Side-chain swaps in an antibody Fv against a bacterial DUF2922 domain-containing protein

Target, a bacterial DUF2922 domain-containing protein: MATTQTLQMSFINQAGTRTTISLDNPKDTLTEAEVVAAMDQIIAKNIFNTSGGDLVAKHSAQIIDRTVNVVFEQ

Starting Fv, with VH and VL each numbered sequentially: VH: QVQLVQSGAEVKKPGASVKVSCKASGYYFILPLIHWVRQAPGQGLEWMGYIFDLLRHAKYNEKFRGKATMTSDTSASTAYMELSSLRSDDTAVYYCARGSLPSLAFAYWGQGTTVTVSS VL: DIVMTQSPSTLSASVGDRVTITCKASQDISNELAWYQQKPGKAPKLLISDATSLESGVPSRFSGSGSGTEFTLTISSLQPDDFATYFCQQGYSNSDTFGQGTKLEIK

The two are predicted to dock like this:
């Protein structure tokens, strides 16, 4: 049984559409405060280009747990 | 507590290269920017650029583009800056620094690495 | 690029004096300015962020003011420990830049 985690950070761009940045296997102790601060830094430094313009706001962040239970393998 | 510990002093000949390390502890290394700042003897502070480990993104001051290469090793919580084609006027103290988040001011500094290029 | 200009370049003063150091930005940077103190052989130390916010552990005789293009650092009563070089820094743009520094010397 294998479990993986992905952090997804979603932003709003100038066109009003969402852009998501993903991080595989974030640390287990990652806090909301750390994620929010990192998202604010990404906006403030304007380091991420999108087809809809600059990132202007945070939308959401989530950790997705994925567990694979292998039922059959040859 | 947040700490940035840099590699030791280097003495190099003109034309060589040097790689300075900055090992971070006390925070999640991938999240903040790690900046590099140069100070030549008797001179002020010059911002050289930053590395953002999360996006593997480096931004350079145009003055140092082609001279400096900024990279990081996530598993070692370490940022690196390599200076190529060293000249005597590359002699300086090189600092790494990071912001305190959410503030972008440089609240945490490494102790500095002196690079001496003797010709 | 945003150019940060400090004045004066060197300032001579006595213990107990009130001193003021000015930093001008080549464009409006809102309140995105920091002040640092550096002593010989040491890394810079952050004093003030966001133009006016005093960092934890920094003595209250230090204060910052200004917004837009002109900023000041004030030391209300100079102490022996305050003789150092001071730098301003803008964080408004994608490229952070420092002023050229102000050396505060004992008279």
């Amino acid at each position: 049984m294998a479990t993986t985690q992905t952090l997804q950070m979603s932003f709003i761009n100038q066109a009003g559409t969402r852009t998501t940045i993903s991080l595989d296997n974030p640390k287990d102790t990652l806090t909301e405060a750390e994620v929010v601060a990192a998202m604010d830094q990404i906006i403030a430094k304007n380091i991420f280009n999108t087809s809809g313009g600059d990132l202007v706001a945070k939308h959401s962040a989530q950790i997705i747990d994925r567990t694979v239970n292998v039922v059959f393998e040859q | 507590q947040v700490q940035l510990v840099q590699s030791g002093a280097e003495v190099k000949k003109p034309g060589a290269s040097v790689k300075v390390s900055c090992k971070a502890s006390g925070y999640y290394f991938i999240l903040p920017l790690i900046h590099w700042v140069r100070q030549a003897p008797g001179q002020g502070l010059e911002w050289m650029g930053y590395i953002f480990d999360l996006l593997r993104h480096a931004k350079y001051n145009e003055k140092f583009r082609g001279k400096a290469t900024m990279t990081s090793d996530t598993s070692a919580s370490t940022a690196y800056m390599e200076l190529s084609s060293l000249r005597s006027d590359d002699t300086a103290v090189y600092y790494c620094a990071r912001g305190s988040l959410p503030s972008l001011a440089f609240a945490y500094w490494g102790q500095g690495t002196t690079v001496t290029v003797s010709s | 690029d945003i150019v940060m200009t400090q004045s004066p370049s060197t300032l001579s003063a006595s213990v107990g004096d009130r001193v003021t150091i000015t930093c001008k930005a080549s464009q409006d940077i809102s309140n995105e300015l920091a002040w640092y103190q550096q002593k010989p052989g040491k890394a810079p130390k952050l004093l003030i962020s966001d133009a006016t916010s005093l960092e934890s552990g920094v003595p209250s005789r230090f204060s910052g003011s200004g917004s837009g293009t002109e900023f000041t650092l004030t030391i209300s009563s100079l102490q022996p420990d305050d003789f150092a070089t001071y730098f301003c820094q803008q964080g408004y743009s994608n490229s952070d830049t420092f002023g050229q520094g102000t050396k505060l010397e004992i008279k």

All structures and binding outcomes here are computed predictions, and none comes from an assay.

What does VH Y28D do to the starting design, the first reference? VH Tyr28, in CDR-H1, rests against target Lys27 and Leu30 and hydrogen bonds to the Lys27 backbone. The swap is predicted to destabilize the complex and is dropped. The variant has no reliable pose, but a short, charged aspartate probably cannot replace the ring's reach and nonpolar surface.

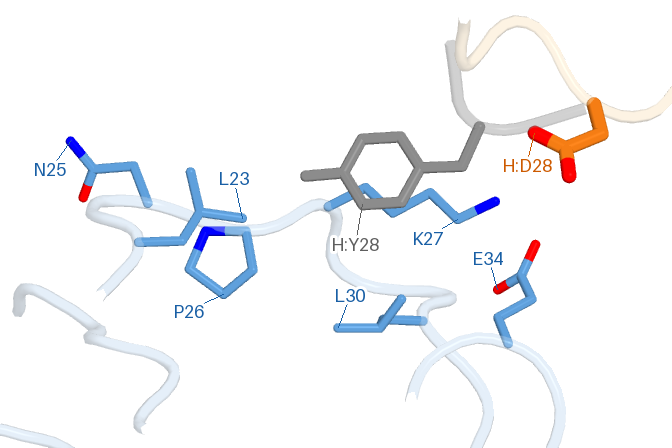
VH Y28D is laid onto the reference pose near target Lys27 and Leu30, with the old side chain gray, the new one orange and target residues blue. Each close-up shows one of several predicted models, with close polar atoms joined by dashes; the text follows the consensus of the predictions, so the two can differ.

How does VH L33Q fare? VH Leu33 lies against Gln41 and Lys45 of a target helix, and its backbone hydrogen bonds to Gln41. The result is a predicted loss, so leucine stays. Where the glutamine would sit is uncertain, though its polar amide may be a poor partner for the hydrocarbon stretches of those side chains.

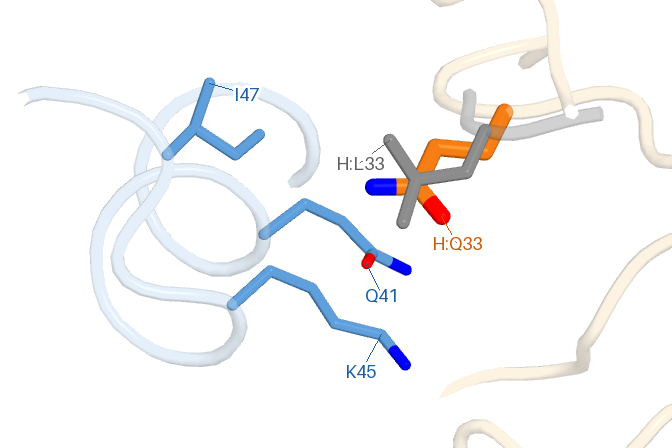
VH L33Q is shown with target Gln41, Lys45 and Ile47.

What follows from VH F52T, in CDR-H2? The ring of VH Phe52 meets target Ile42 and Ile47. This variant is inferior by the score, and the reference is unchanged. Its contacts cannot be placed with confidence, but threonine is likely too small to cover the hydrophobic patch that the isoleucines form.

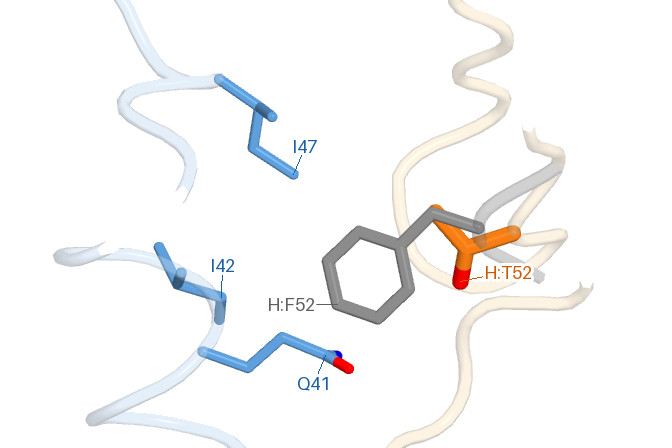
VH F52T is overlaid on the reference pose beside target Ile42 and Ile47.

What happens with VH P32H + VL N94S? VH Pro32 only grazes target Gln41, while VL Asn94, in CDR-L3, leans on target Lys45. The pair gives a predicted gain and is carried forward in a new reference. VH His32 still only grazes Gln41, and VL Ser94 still leans on Lys45. The contacts do not explain the gain, and neither swap can be credited alone.

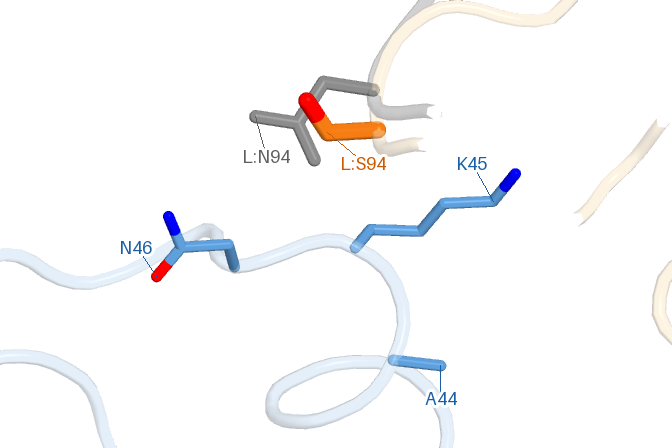
VL N94S is shown with target Ala44, Lys45 and Asn46.

How does the complex respond to VH L55Y? VH Leu55, in CDR-H2, touches target Phe48. The swap is predicted to stabilize the complex and is kept. Tyrosine retains Phe48, reaches Ile21 and Ser22 on a target strand, and hydrogen bonds to the Ser22 backbone. VH Phe52 and His57 now also meet Phe48, and His57 bonds to the target Ile47 backbone. A ring tipped with a hydroxyl plausibly suits a spot where nonpolar side chains lie beside accessible backbone.

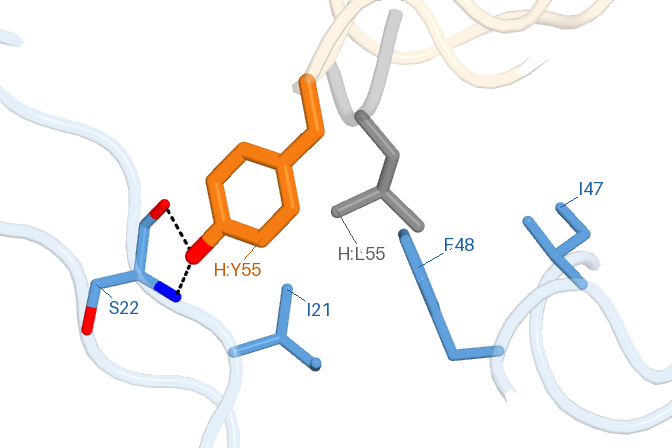
VH L55Y is shown with target Ile21, Ser22, Ile47 and Phe48.

What is the effect of VH L33S? In the current reference, VH Leu33 sits against target Gln41, Lys45 and Ile47. This step brings a large predicted loss and is discarded. No dependable pose emerges, but serine would presumably leave much of the space between those residues unfilled.

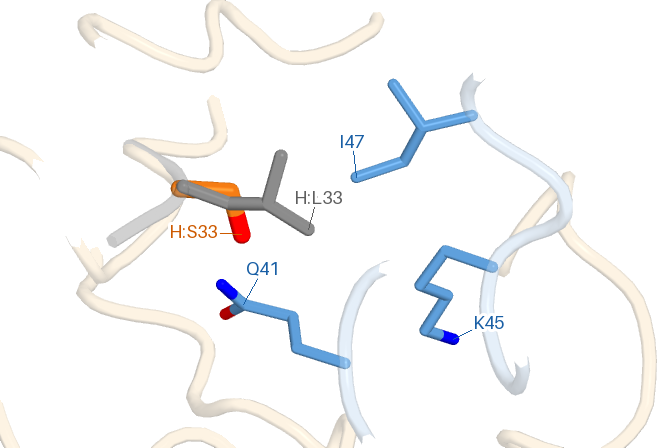
VH L33S is laid onto the reference pose among target Gln41, Lys45 and Ile47.

Where does VH H57K rank? VH His57, in CDR-H2, contacts target Ile47 and Phe48 and hydrogen bonds to the Ile47 backbone. The variant is superior by the score and becomes the reference. Lysine touches both residues without the hydrogen bond. Elsewhere, VH Leu31 picks up target Leu23 and VH Tyr50 picks up target Lys45, while VH Leu33 loses its packing against target Gln41. The long, flexible chain may cover this target loop while letting its neighbors settle differently.

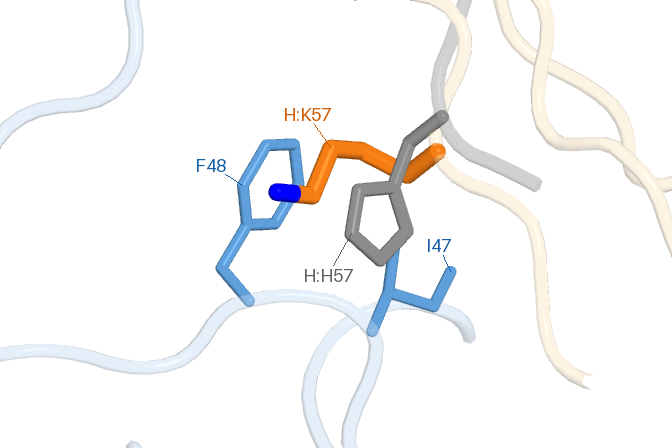
VH H57K is shown beside target Ile47 and Phe48.

What does VH L33S do in this background? VH Leu33 now touches target Lys45 and Ile47, with a hydrogen bond from its backbone to target Gln41. The swap is again predicted to destabilize the complex greatly, and leucine is retained. The pose is once more uncertain, but the repeated result suggests that the need for bulk here persists whichever of the two residues occupies VH position 57.

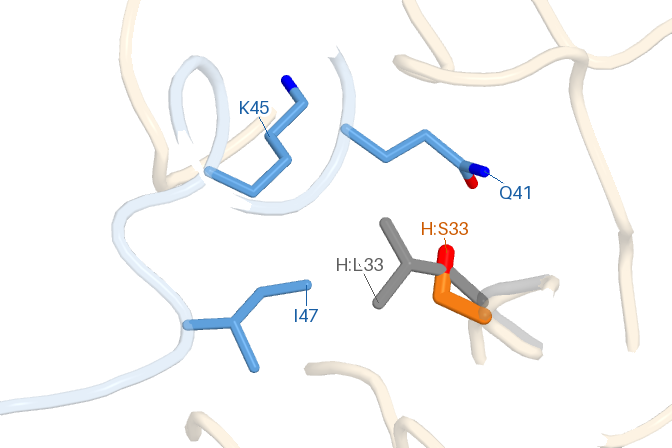
VH L33S is overlaid on the reference pose with target Gln41, Lys45 and Ile47.

How does VH Y55V compare with the reference? VH Tyr55 bonds to the target Ser22 backbone and lies against target Phe48. The variant is far inferior by the score, so tyrosine stays. Valine touches target Ile47 and Phe48 but has no hydroxyl to offer Ser22. VH Leu31 loses target Leu23, and VH Leu33 regains packing against target Gln41 while losing its bond to that residue and its contact with Ile47. Both leucine and valine rank below tyrosine, which suggests that reaching the strand matters.

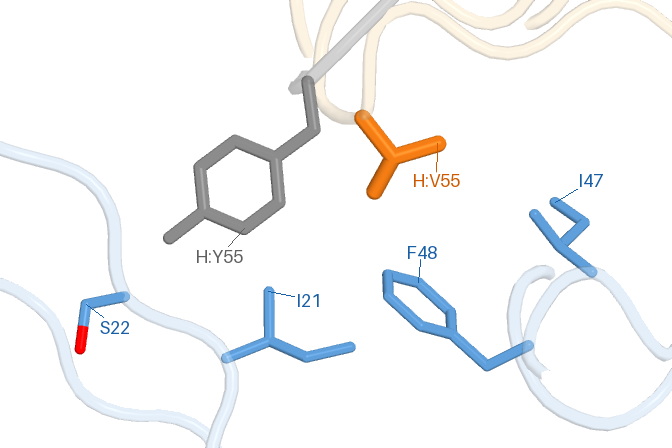
VH Y55V is shown with target Ser22, Ile47 and Phe48.

What comes of VH G99L, in CDR-H3? VH Gly99 has no consistent contact with the target. The step yields a predicted gain and joins the reference. Leucine itself only brushes target Gln41 and Lys45, but VH Leu33 recovers its packing against Gln41, and VH Leu104 shifts from Gln41 to target Ala44. The benefit may be indirect, with leucine filling space or restraining the loop.

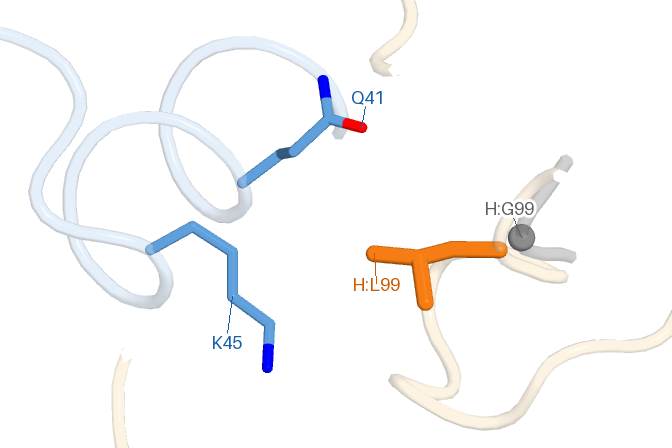
VH G99L is shown near target Gln41 and Lys45.

What does VH L101R change? VH Leu101, also in CDR-H3, rests on Ala37 and Gln41 of the target helix. The outcome is a large predicted loss, and the swap is set aside. Arginine keeps only Ala37. Although VH Leu99 moves against Gln41, VH Leu31 and Leu33 lose their backbone bonds to it, and Leu33 its packing there too. Leucine at position 101 may help hold Gln41 where CDR-H1 can bond to it.

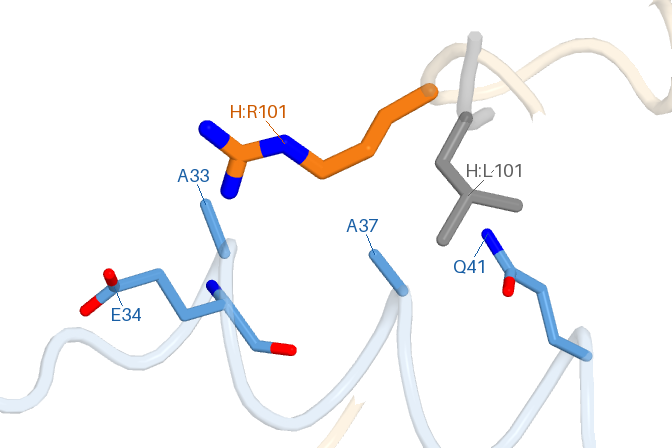
VH L101R is shown with target Glu34, Ala37 and Gln41.

How does VH L33E turn out? VH Leu33 contacts target Gln41, Lys45 and Ile47 and bonds to Gln41 through its backbone. The variant is far inferior by the score and is not kept. Glutamate could in principle pair with Lys45, but there is no trustworthy pose to show this. Together with glutamine and serine, it points to a need for nonpolar bulk.

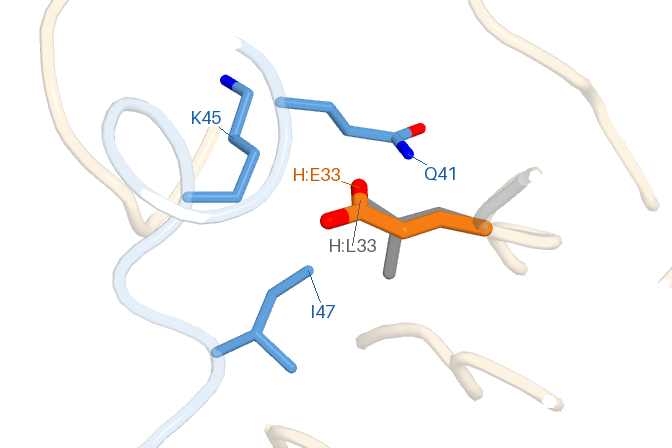
VH L33E is laid onto the reference pose near target Gln41, Lys45 and Ile47.

What is the result of VH L54F? VH Leu54, in CDR-H2, touches target Leu23. The swap is predicted to destabilize the complex strongly, and the reference stands. Phenylalanine spreads over target Met9, Ile21, Ser22, Leu23 and Phe48. However, VH Tyr55 loses its bond to Ser22, VH Leu31 loses Leu23, and VH Lys57 loses target Ile47. The ring seems to win its wider contact by displacing its neighbors.

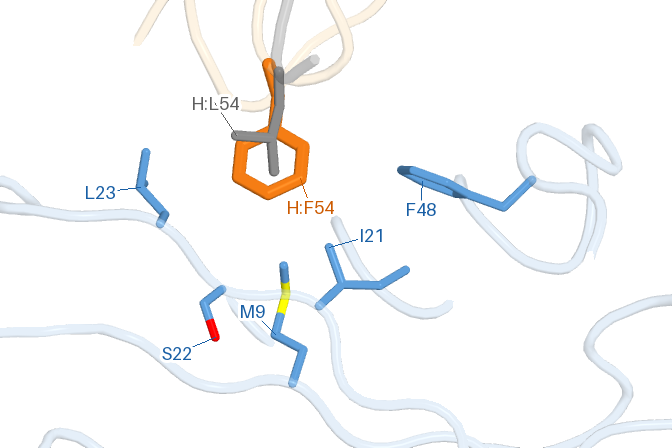
VH L54F is shown with target Met9, Ile21, Ser22, Leu23 and Phe48.

Where does VH K57S leave the design? VH Lys57 lies along target Ile47 and Phe48. There is a large predicted loss, so lysine remains. Serine hardly reaches Ile47 and misses Phe48. Histidine and lysine both cover these residues, so side-chain reach is probably what serine lacks.

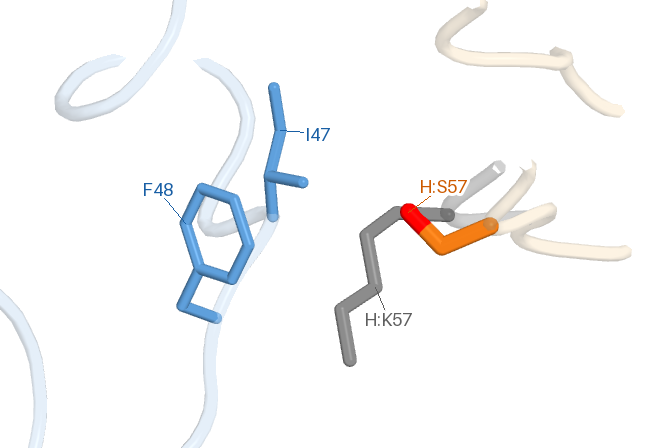
VH K57S is shown beside target Ile47 and Phe48.

What happens with VH L101D? VH Leu101 covers target Ala37 and Gln41. The variant is far inferior by the score and is dropped. Aspartate keeps Ala37 and forms its own hydrogen bond to Gln41, which VH Leu99 now also contacts. As with arginine, though, the backbone bonds from VH Leu31 and Leu33 to Gln41 vanish, along with the packing of Leu33 against it. Opposite charges cause the same disruption, suggesting that leucine's nonpolar shape is what counts.

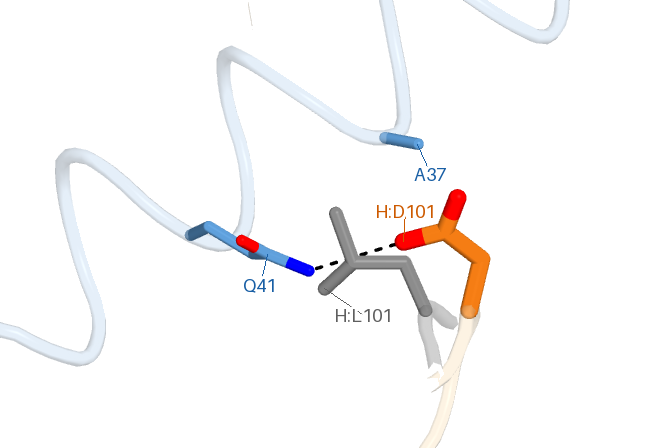
VH L101D is shown with target Ala37 and Gln41.

How does VH H32A + VL S93D fare? VH His32 skims target Gln41, and the backbone of VL Ser93 hydrogen bonds to target Lys45. This step produces a large predicted loss, and neither swap is kept. VH Ala32 still skims Gln41, while VL Asp93 makes only faint contact with Lys45. VH Leu99 gains Gln41, but backbone bonds are lost from VH Leu31 and Leu33 to Gln41 and from VL Gly91 to Lys45. Both loops may shift, and the effects of the two swaps cannot be separated.

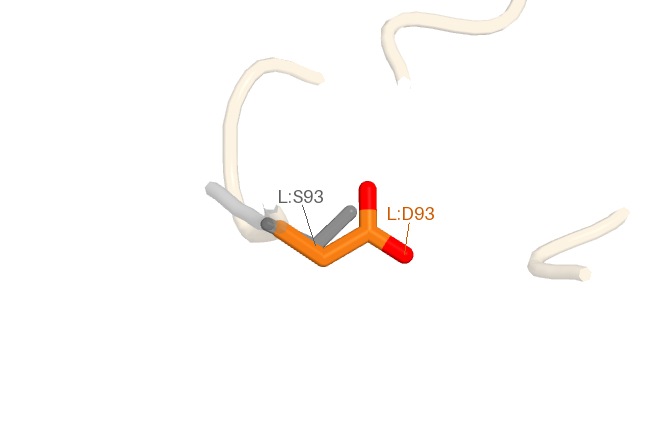
VL S93D is shown with no target residue close enough to be drawn.

What does VL D96W do? VL Asp96, in CDR-L3, forms a salt bridge with target Lys45. The swap is predicted to destabilize the complex severely, so aspartate stays. The variant cannot be positioned reliably, but tryptophan removes the negative charge and probably crowds the space around the lysine.

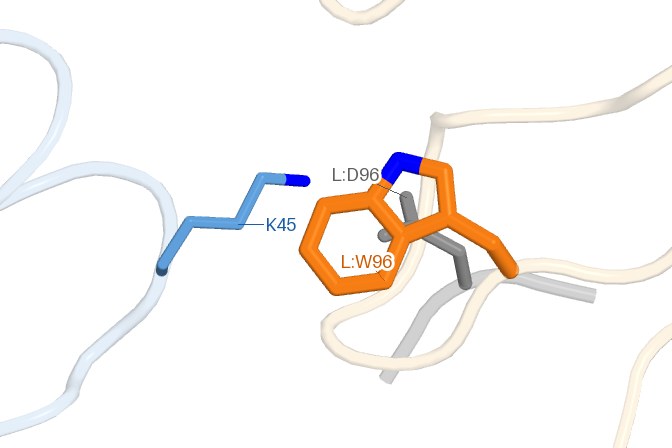
VL D96W is shown with target Lys45.

What follows from VH Y28F + VH L104W? VH Tyr28 contacts target Leu23, Lys27 and Leu30 and bonds to the Lys27 backbone, while VH Leu104 touches target Ala44. The pair is far inferior by the score and is not carried forward. VH Phe28 keeps the packing and adds target Pro26 but lacks the hydrogen bond. VH Trp104 spans target Asp40, Gln41, Ala44 and Lys45, and the backbone bonds from VH Leu33 to Gln41 and VL Gly91 to Lys45 disappear. The missing hydroxyl, the bulky tryptophan or both could be responsible.

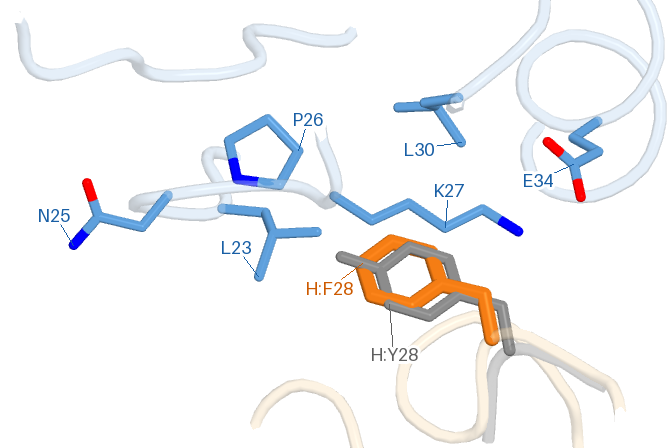
VH Y28F is shown with target Leu23, Pro26, Lys27 and Leu30.

The best design overall carries VH P32H + VH L55Y + VH H57K + VH G99L + VL N94S. It is far superior to the start by the score, and its interface is predicted with confidence.

Final Fv: VH: QVQLVQSGAEVKKPGASVKVSCKASGYYFILHLIHWVRQAPGQGLEWMGYIFDLYRKAKYNEKFRGKATMTSDTSASTAYMELSSLRSDDTAVYYCARLSLPSLAFAYWGQGTTVTVSS VL: DIVMTQSPSTLSASVGDRVTITCKASQDISNELAWYQQKPGKAPKLLISDATSLESGVPSRFSGSGSGTEFTLTISSLQPDDFATYFCQQGYSSSDTFGQGTKLEIK

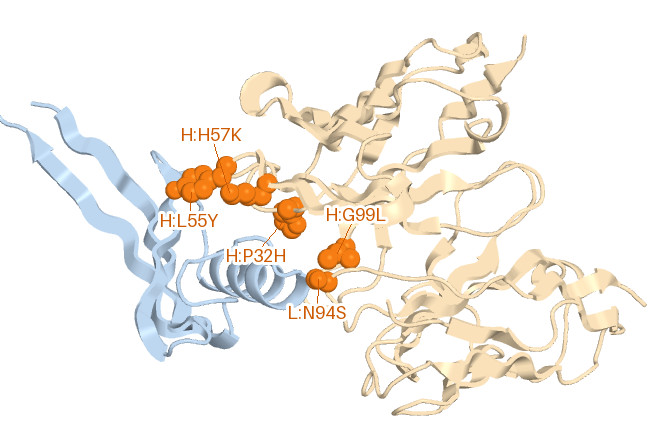
The whole final complex is shown with the target pale blue, the binder pale orange and the side chains that differ from the start as orange spheres.

Along the target helix, the predictions favor a binder that surrounds Gln41 and Lys45. Leucines at VH 33 and 101 supply nonpolar packing, and the backbones of VH Leu31 and Leu33 bond to Gln41. Lys45 takes a salt bridge from VL Asp96 and hydrogen bonds from the backbones of VL Gly91 and Ser93. Leucine is preferred to glycine at VH 99, while VH His32 and VL Ser94 are supported only as a pair.

Over the target's strand and loops, the predictions favor phenylalanine at VH 52 against Ile42, Ile47 and Phe48, a long side chain such as lysine at VH 57, and leucine at VH 54 against Leu23. They also favor tyrosines at VH 28 and 55, which combine packing with hydrogen bonds to the target backbone.

They disfavor polar or charged replacements at VH 33 and 101, small side chains at VH 28, 52, 55 and 57, and a bulky neutral residue in place of VL Asp96. Larger rings are also best avoided where their added contact comes with the loss of existing backbone hydrogen bonds.